# Fitting a nanobody to ribosomal protein L7ae

This site on 50S ribosomal protein L7ae from Oscillospiraceae mixes hydrophobic side chains with acidic and basic ones across helices, strands and loops. The chemical problem is to cover the nonpolar surface while giving any buried charge or polar group a suitable partner. The structures and binding outcomes described here all come from prediction rather than experiment.

Target sequence: MMSYSKCAVKIMDKVYKALGLAKRAGKVKSGEKNCKDAIISGMAYLVILAEDISKNTHKNITDSCKYYNVEYVTFGNMLNLGHAIGNDFNACVAVCDEGLAGLVKKNLLQI

Starting nanobody: QVQLVESGGGLVQPGRSLRLSCAASGYDVEYYIMAWYRQAPGKQRELVASIFFPFETVYADSVKGRFTISRDNGKNTVYLQMNSLKPEDTAVYYCNVVFSDYWGQGTQVTVSS

This is the structural model for those sequences.
Amino acid sequence: MMSYSKCAVKIMDKVYKALGLAKRAGKVKSGEKNCKDAIISGMAYLVILAEDISKNTHKNITDSCKYYNVEYVTFGNMLNLGHAIGNDFNACVAVCDEGLAGLVKKNLLQI
Amino acid sequence: QVQLVESGGGLVQPGRSLRLSCAASGYDVEYYIMAWYRQAPGKQRELVASIFFPFETVYADSVKGRFTISRDNGKNTVYLQMNSLKPEDTAVYYCNVVFSDYWGQGTQVTVSS
């Protein structure tokens, strides 16, 4: 399990806020099945996986991302990822709009 | 337990090349944003380059076209190829898992005549 720094929490909040914006725009698919469907269908531009998901779920989603050439990253945890998009918990989030995926990536890369 | 070990630093003449390595253990570099930072004497630590899947990379303006970040997932290692080195590149270079407290101990790069 990756330990996130306290100094990075404010910047991590910007990532969560960008995901919330994408959710409000109707451009998010959430959960393992919906993310995989979005990856396979070409709808997904970026996939965020929570750090604390099962190894099987992580492998299933990242293998699909690799096969379909979709960008992905492990970031945050299921609690915070779920809260960012209005859920209690969420294992993964697919951002299904190129511009909004760009915004999320800008915050992940801190540019 | 996460550990990052940098290597490959040294003293080189301007215009020469060095390749830095960051060997990671306790996690897979493939799934995270990995970065190189540097800190010159009297200056704040600055981002040099970062990478995540599949080949998304970001570079500081001062190193674009000269430095290349890469990774070898099989060796769980991140690299920084530094070409056309300048005295201004003199610094301690650190490998980091972005957003984490996991840092290497750093490797010194000195570029001087």

Residues are numbered sequentially along each chain, not by an antibody scheme. Substitutions are always in the binder, and each variant is compared with its parent, the best design so far.

## 1. E56→S and V98→A

In CDR2, E56 lies near the target's E71, which has the same charge. V98 in CDR3 only grazes target L108 and Q110.

The variant ranks higher and becomes the parent. S56 hydrogen-bonds to E71, A98 remains peripheral, and binder S50 and Y102 gain hydrogen bonds to the target backbone at L109 and S3, respectively. Relief of charge repulsion is a likely reason, although the two substitutions are not separated here.

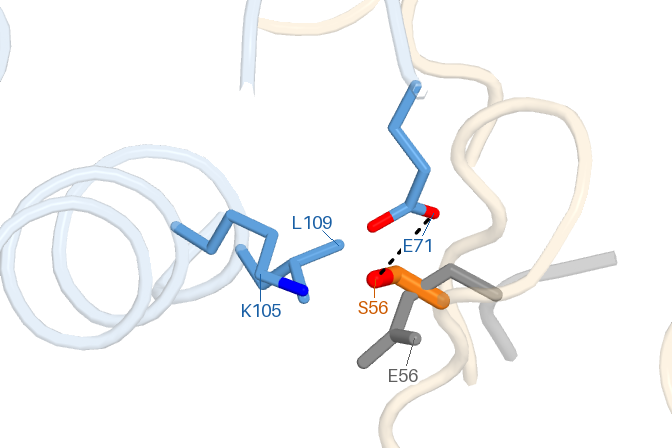
E56→S near target E71, K105 and L109, with the old side chain gray, the new one orange and target residues blue. In every panel, a dashed line is a polar contact in that particular model; the discussion ignores those that don't recur across predictions.

## 2. Y32→K, S50→F and D101→E

Y32 in CDR1 touches target M2, E51 and T74 and hydrogen-bonds to E51. S50 in CDR2 bonds to the target's L109 backbone, and D101 in CDR3 rests against target S5.

The calculation strongly disfavors this combination and finds no reliable pose. Losing the tyrosine ring or crowding the serine's position could each be responsible.

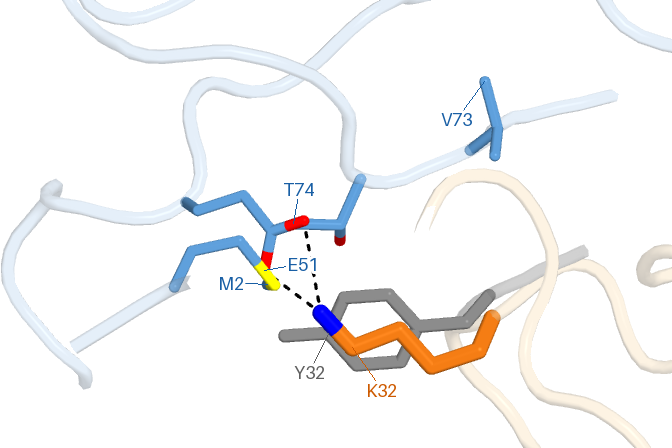
Y32→K with target M2, E51, V73 and T74.

## 3. Y32→N and F99→V

Y32 lies against target M2, E51 and T74. F99 in CDR3 nestles among target Y4, A8, I11, M12, F75 and L108, with its backbone bonded to that of S5.

Predicted affinity decreases sharply, and no dependable complex emerges. Valine probably underfills this hydrophobic pocket, but the simultaneous loss of Y32 may matter too.

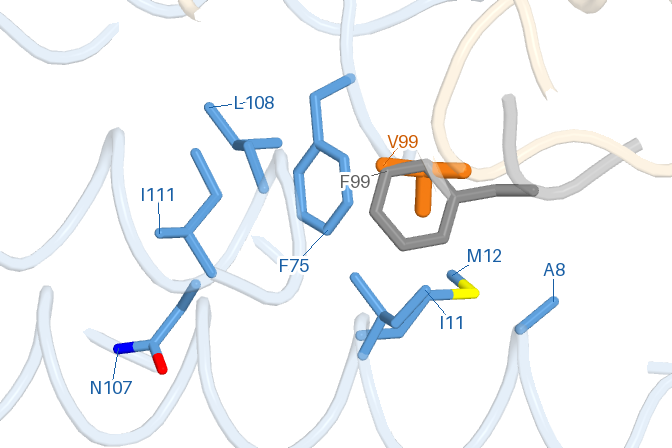
F99→V among target A8, I11, M12, F75 and L108.

## 4. S56→F, S100→Y and D101→S

S56 hydrogen-bonds to target E71, while CDR3 residues S100 and D101 touch target M2 and S5, respectively.

This variant ranks far lower. F56 exchanges its hydrogen bonds for contact with target L109, Y100 bonds to target E51, and S101 bonds to the target's S3 backbone. Meanwhile, binder Y32 loses its packing against E51, S50 its bond to L109, and F99 its contact with target Y4. The new interactions seem to come at the expense of established ones.

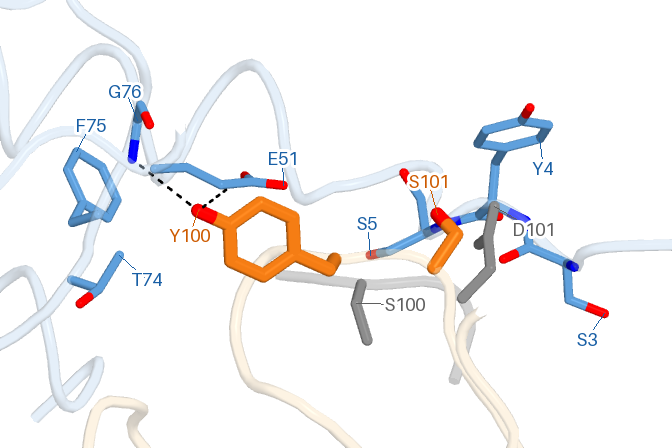
S100→Y and D101→S near target S3, Y4, S5 and E51.

## 5. Y31→F and F52→Y

Y31 in CDR1 contacts target H58, T62 and Y72 and pairs backbone to backbone with T74. F52 in CDR2 meets target L46, E71, V73, K105 and L109.

The pair is predicted to weaken binding. F31 keeps the tyrosine's contacts, but Y52 loses L46 and V73, and binder S50 and S56 each lose a backbone hydrogen bond with the target. This suggests that the added hydroxyl at 52 fits poorly, without clearing F31.

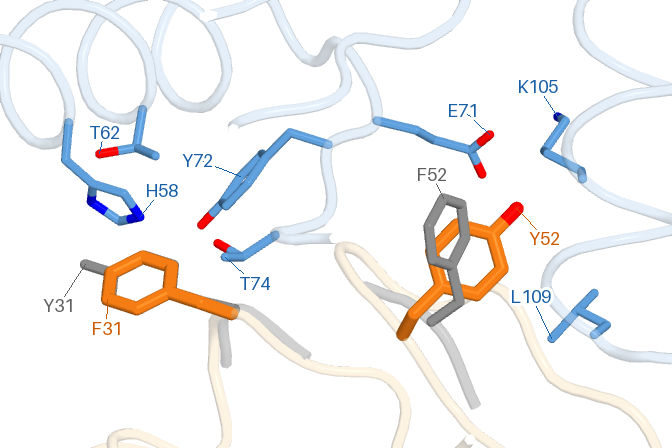
Y31→F and F52→Y with target H58, T62, E71, Y72, K105 and L109.

## 6. S50→N, F55→Y and A98→S

S50 bonds to the target's L109 backbone, F55 in CDR2 leans on target E71, and A98 brushes target M2 and I111.

Predicted affinity is essentially unchanged, and the parent is kept. N50 preserves the bond to L109, Y55 has no persistent target contact, and S98 stays marginal. A modest polar side chain appears able to stand in for serine at 50.

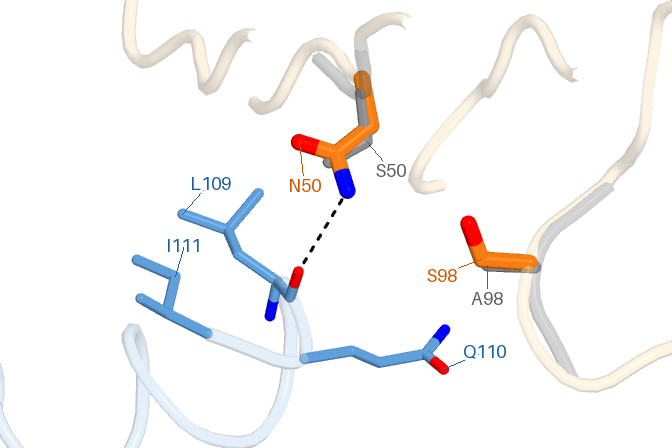
S50→N and A98→S beside target L109, Q110 and I111.

## 7. S50→Y and S100→V

The serines being replaced have different jobs: S50 hydrogen-bonds to the target's L109 backbone, and S100 touches target M2.

The variant is heavily disfavored by the calculation, which cannot place it with confidence. As in variant 2, an aromatic ring at 50 may be too large, though valine at 100 could also disturb CDR3.

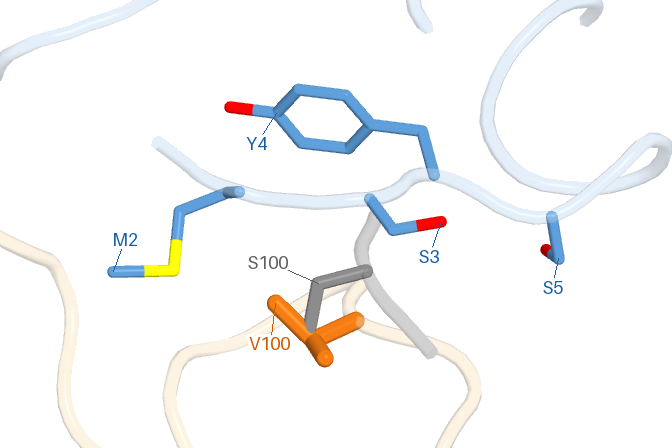
S100→V next to target M2, S3, Y4 and S5.

## 8. Y27→N, Y31→W and F53→L

Y27 in CDR1 covers target M2, Y31 sits against target H58, T62 and Y72, and F53 in CDR2 also touches Y72.

The result ranks lower. N27 lets go of M2. W31 keeps H58 and the backbone pairing with T74 but trades T62 and Y72 for target K55, while L53 still touches Y72. Binder S50 loses its bond to L109. Poorer CDR1 packing is a plausible cause.

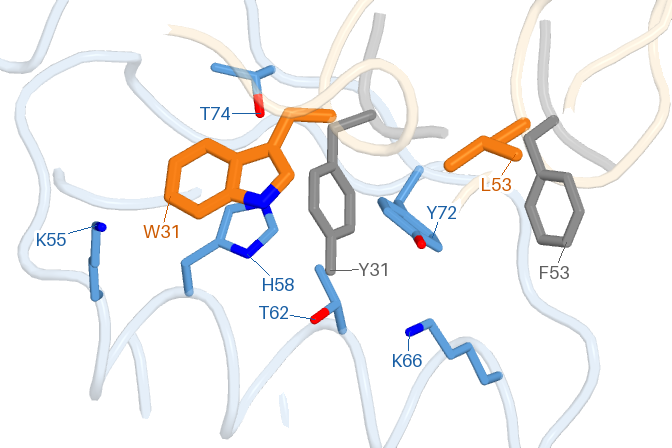
Y31→W and F53→L with target K55, H58, T62, Y72 and T74.

## 9. E30→N, Y31→R and F53→L

E30 in CDR1 forms a salt bridge with target K66 and a hydrogen bond to Y72. Y31 and F53 both contact that same target tyrosine.

These substitutions are predicted to weaken binding greatly, leaving no trustworthy pose. Removing an acid and adding an arginine near K66 may turn attraction into repulsion, while two aromatic contacts are also given up.

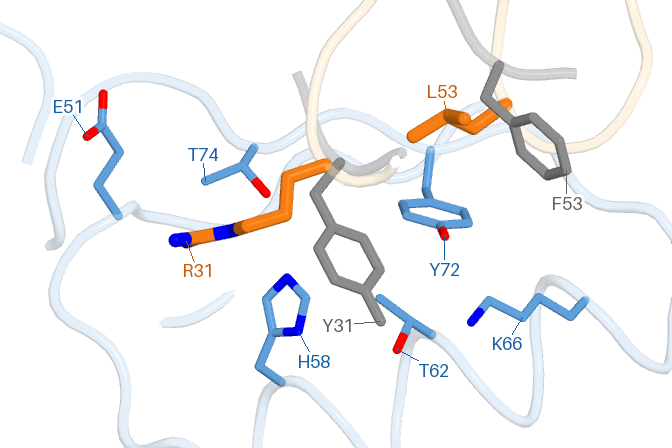
Y31→R and F53→L near target H58, T62, K66 and Y72.

## 10. F52→L

The ring of F52 lies among target L46, E71, V73, K105 and L109.

Predicted affinity increases substantially, and this variant becomes the parent. L52 retains only E71, V73 and K105, and binder S100 leaves target M2. However, binder I33 now reaches L109, S56 gains a hydrogen bond to K105, and E30 settles against target Y72. The smaller side chain probably lets its neighbors seat better while keeping the spot hydrophobic.

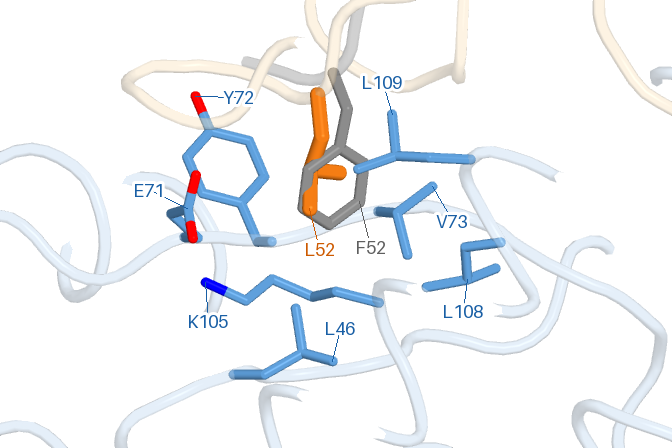
F52→L amid target L46, E71, V73, K105 and L109.

## 11. S50→L

The small, polar S50 hydrogen-bonds to the backbone of target L109.

With this single substitution, the design ranks far lower. L50 touches L109 but cannot supply the side-chain hydrogen bond, and binder D101 loses its bond to target S5. Alongside the asparagine and aromatic variants, this suggests that position 50 needs a compact polar group.

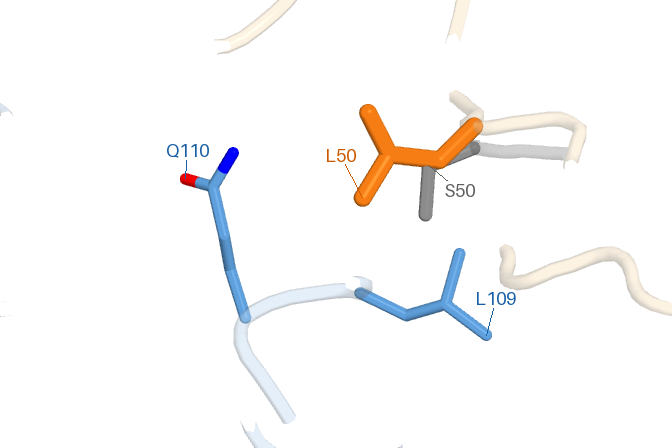
S50→L beside target L109 and Q110.

## 12. Y27→H and S56→V

Y27 rests on target M2, and S56 hydrogen-bonds to both target E71 and K105.

The calculation disfavors the pair by a wide margin. H27 makes no lasting contact, and V56 merely touches target L109. Binder I33 and S50 lose their interactions with L109, and L52 loses E71. As with F56, a nonpolar group seems a poor partner for these charges, though H27 may share the blame.

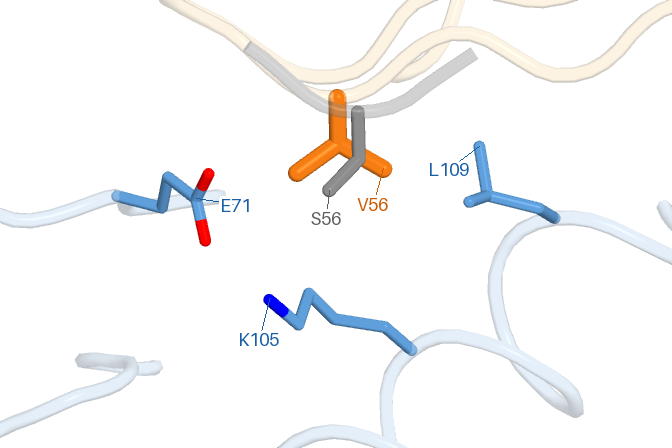
S56→V with target E71, K105 and L109.

## 13. I33→P, L52→D and F55→H

I33 in CDR1 contacts target V73, L108 and L109, and L52 meets target E71, V73 and K105. F55 touches target N69 and E71, with a backbone hydrogen bond to the latter.

Predicted affinity decreases steeply, and no convincing pose is found. Aspartate would bring negative charge beside E71 and into a partly hydrophobic spot, and proline may distort the backbone.

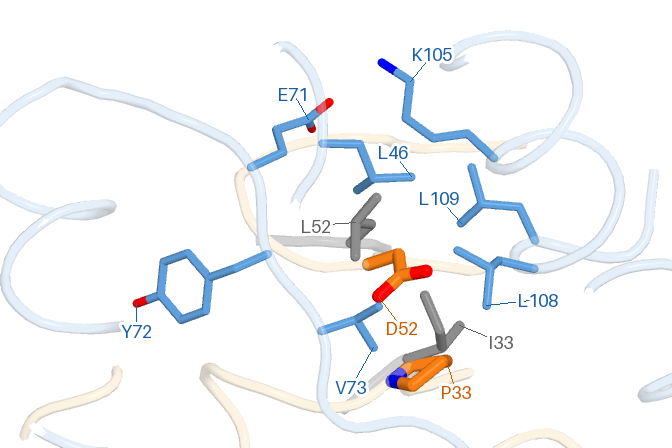
L52→D and I33→P, with the variant laid onto the parent's pose, near target E71, V73, K105, L108 and L109.

## 14. T57→I

T57 in CDR2 has no sustained contact with the target.

The variant ranks about level with the parent, which is retained. I57 likewise stays clear of the target, so its added hydrophobicity probably has nothing to act on. Binder I33 loses contact with target L109 at no evident cost.

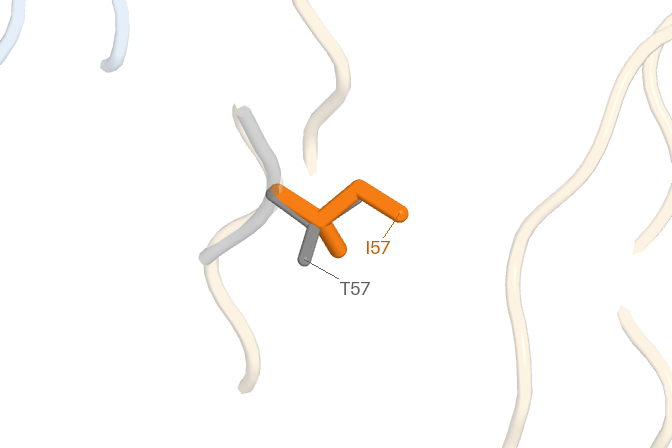
T57→I, with no target residue close enough to be drawn.

## 15. L52→I

L52, here replaced by its isomer, touches target E71, V73 and K105.

The substitution is predicted to weaken binding severely. I52 keeps K105 but shifts from E71 and V73 toward target L108 and L109. Binder I33 loses L109, and D101 loses its bond to target S5. Since size and hydrophobicity are nearly identical, branching closer to the backbone is the likely problem.

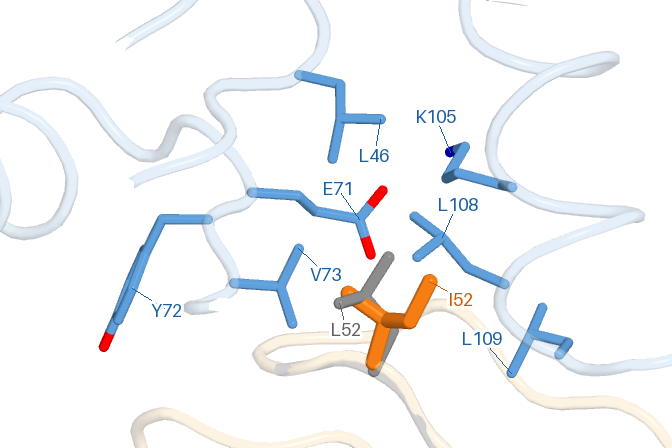
L52→I among target E71, V73, K105, L108 and L109.

## 16. S56→E

S56 hydrogen-bonds to target E71 and K105, and this substitution restores the starting residue.

The design ranks much lower. E56 forms a salt bridge with K105 but again sits near the like charge of E71. Binder F55 loses its backbone bond to E71, and I33 and D101 also lose interactions. The salt bridge apparently cannot offset the repulsion and extra bulk, which supports a role for serine in variant 1.

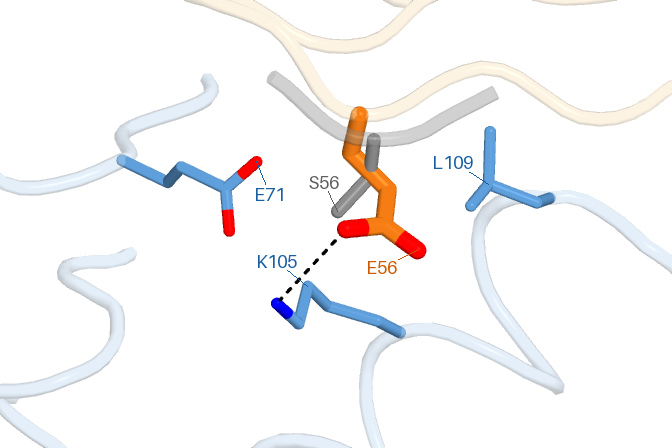
S56→E with target E71, K105 and L109.

## 17. P54→W

P54 in CDR2 lies against target E71.

Tryptophan is disfavored by the calculation. W54 finds no steady partner, L52 loses E71, and F55 loses both target N69 and its backbone bond to E71. Binder F53 gains contact with E71, and framework residues Y37 and L47 reach target I111, but these gains appear insufficient. Proline may help hold the loop's shape.

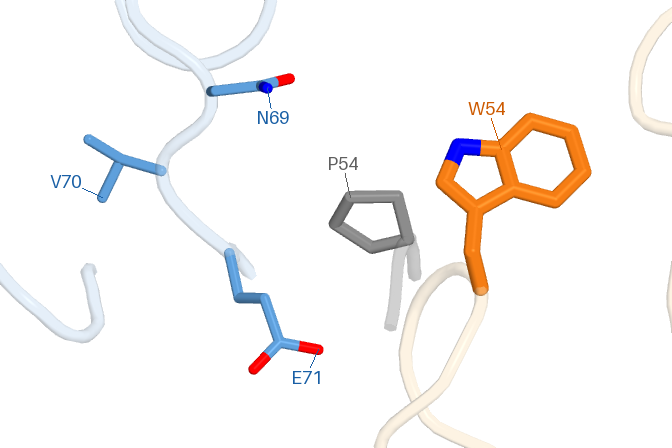
P54→W near target N69, V70 and E71.

## 18. I33→V, F53→N and V58→N

I33 contacts target V73, L108 and L109, F53 touches target Y72, and V58 in CDR2 lies against target L109 and I111.

Together they are predicted to strengthen binding, and all three are carried forward. V33 keeps only L108. N53 hydrogen-bonds to target E71, and N58 bonds to the L109 backbone while still touching I111. Binder Y31 and Y37 gain hydrogen bonds to target K66 and Q110, respectively, although L52 and P54 lose contact with E71. Better polar pairing may explain the gain, but no substitution can be credited alone.

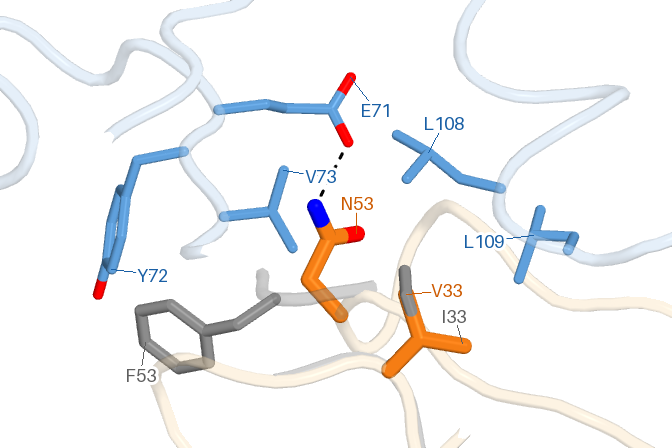
I33→V and F53→N with target E71, Y72, V73, L108 and L109.

## What this target wants from a binder

Variant 18 is the best design overall. It carries I33→V, F52→L, F53→N, E56→S, V58→N and V98→A, ranks far higher than the starting nanobody, and has a confidently predicted interface.

Final sequence: QVQLVESGGGLVQPGRSLRLSCAASGYDVEYYVMAWYRQAPGKQRELVASILNPFSTNYADSVKGRFTISRDNGKNTVYLQMNSLKPEDTAVYYCNVAFSDYWGQGTQVTVSS

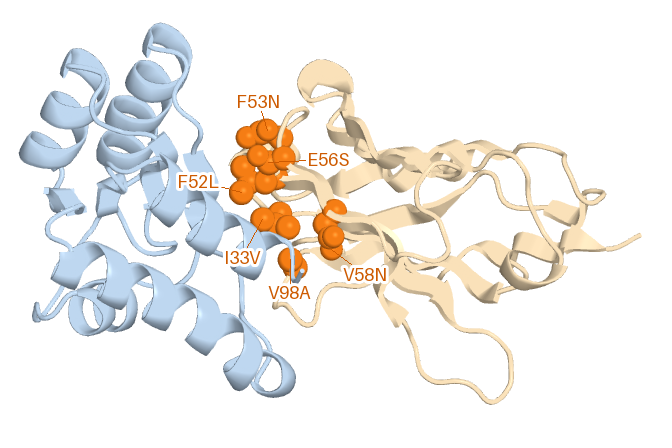
The final complex, with the target pale blue, the binder pale orange and side chains that differ from the start as orange spheres.

The predictions favor keeping the anchors in CDR1 and CDR3. Binder F99 fills the hydrophobic pocket around target I11, M12, F75 and L108. Binder Y27, Y32 and Y102 cover target M2, Y31 lies against target H58, T62 and Y72, and acidic E30 pairs with target K66. Evidence for these anchors comes from their contacts and from combined substitutions, so their individual worth is uncertain.

The clearest preferences are in CDR2: leucine at 52 against target V73 and K105, a compact polar residue at 50 for the target's L109 backbone, and neutral serine at 56 for target E71 and K105. Asparagines at 53 and 58, introduced with valine at 33, extend this polar network.

The calculations argue against bulky hydrophobic groups at 50, aromatic rings or isoleucine at 52, tryptophan in place of P54, and acidic or nonpolar side chains at 56. On this surface, well-matched shape and neutral hydrogen-bonding groups are predicted to do more than added bulk or charge.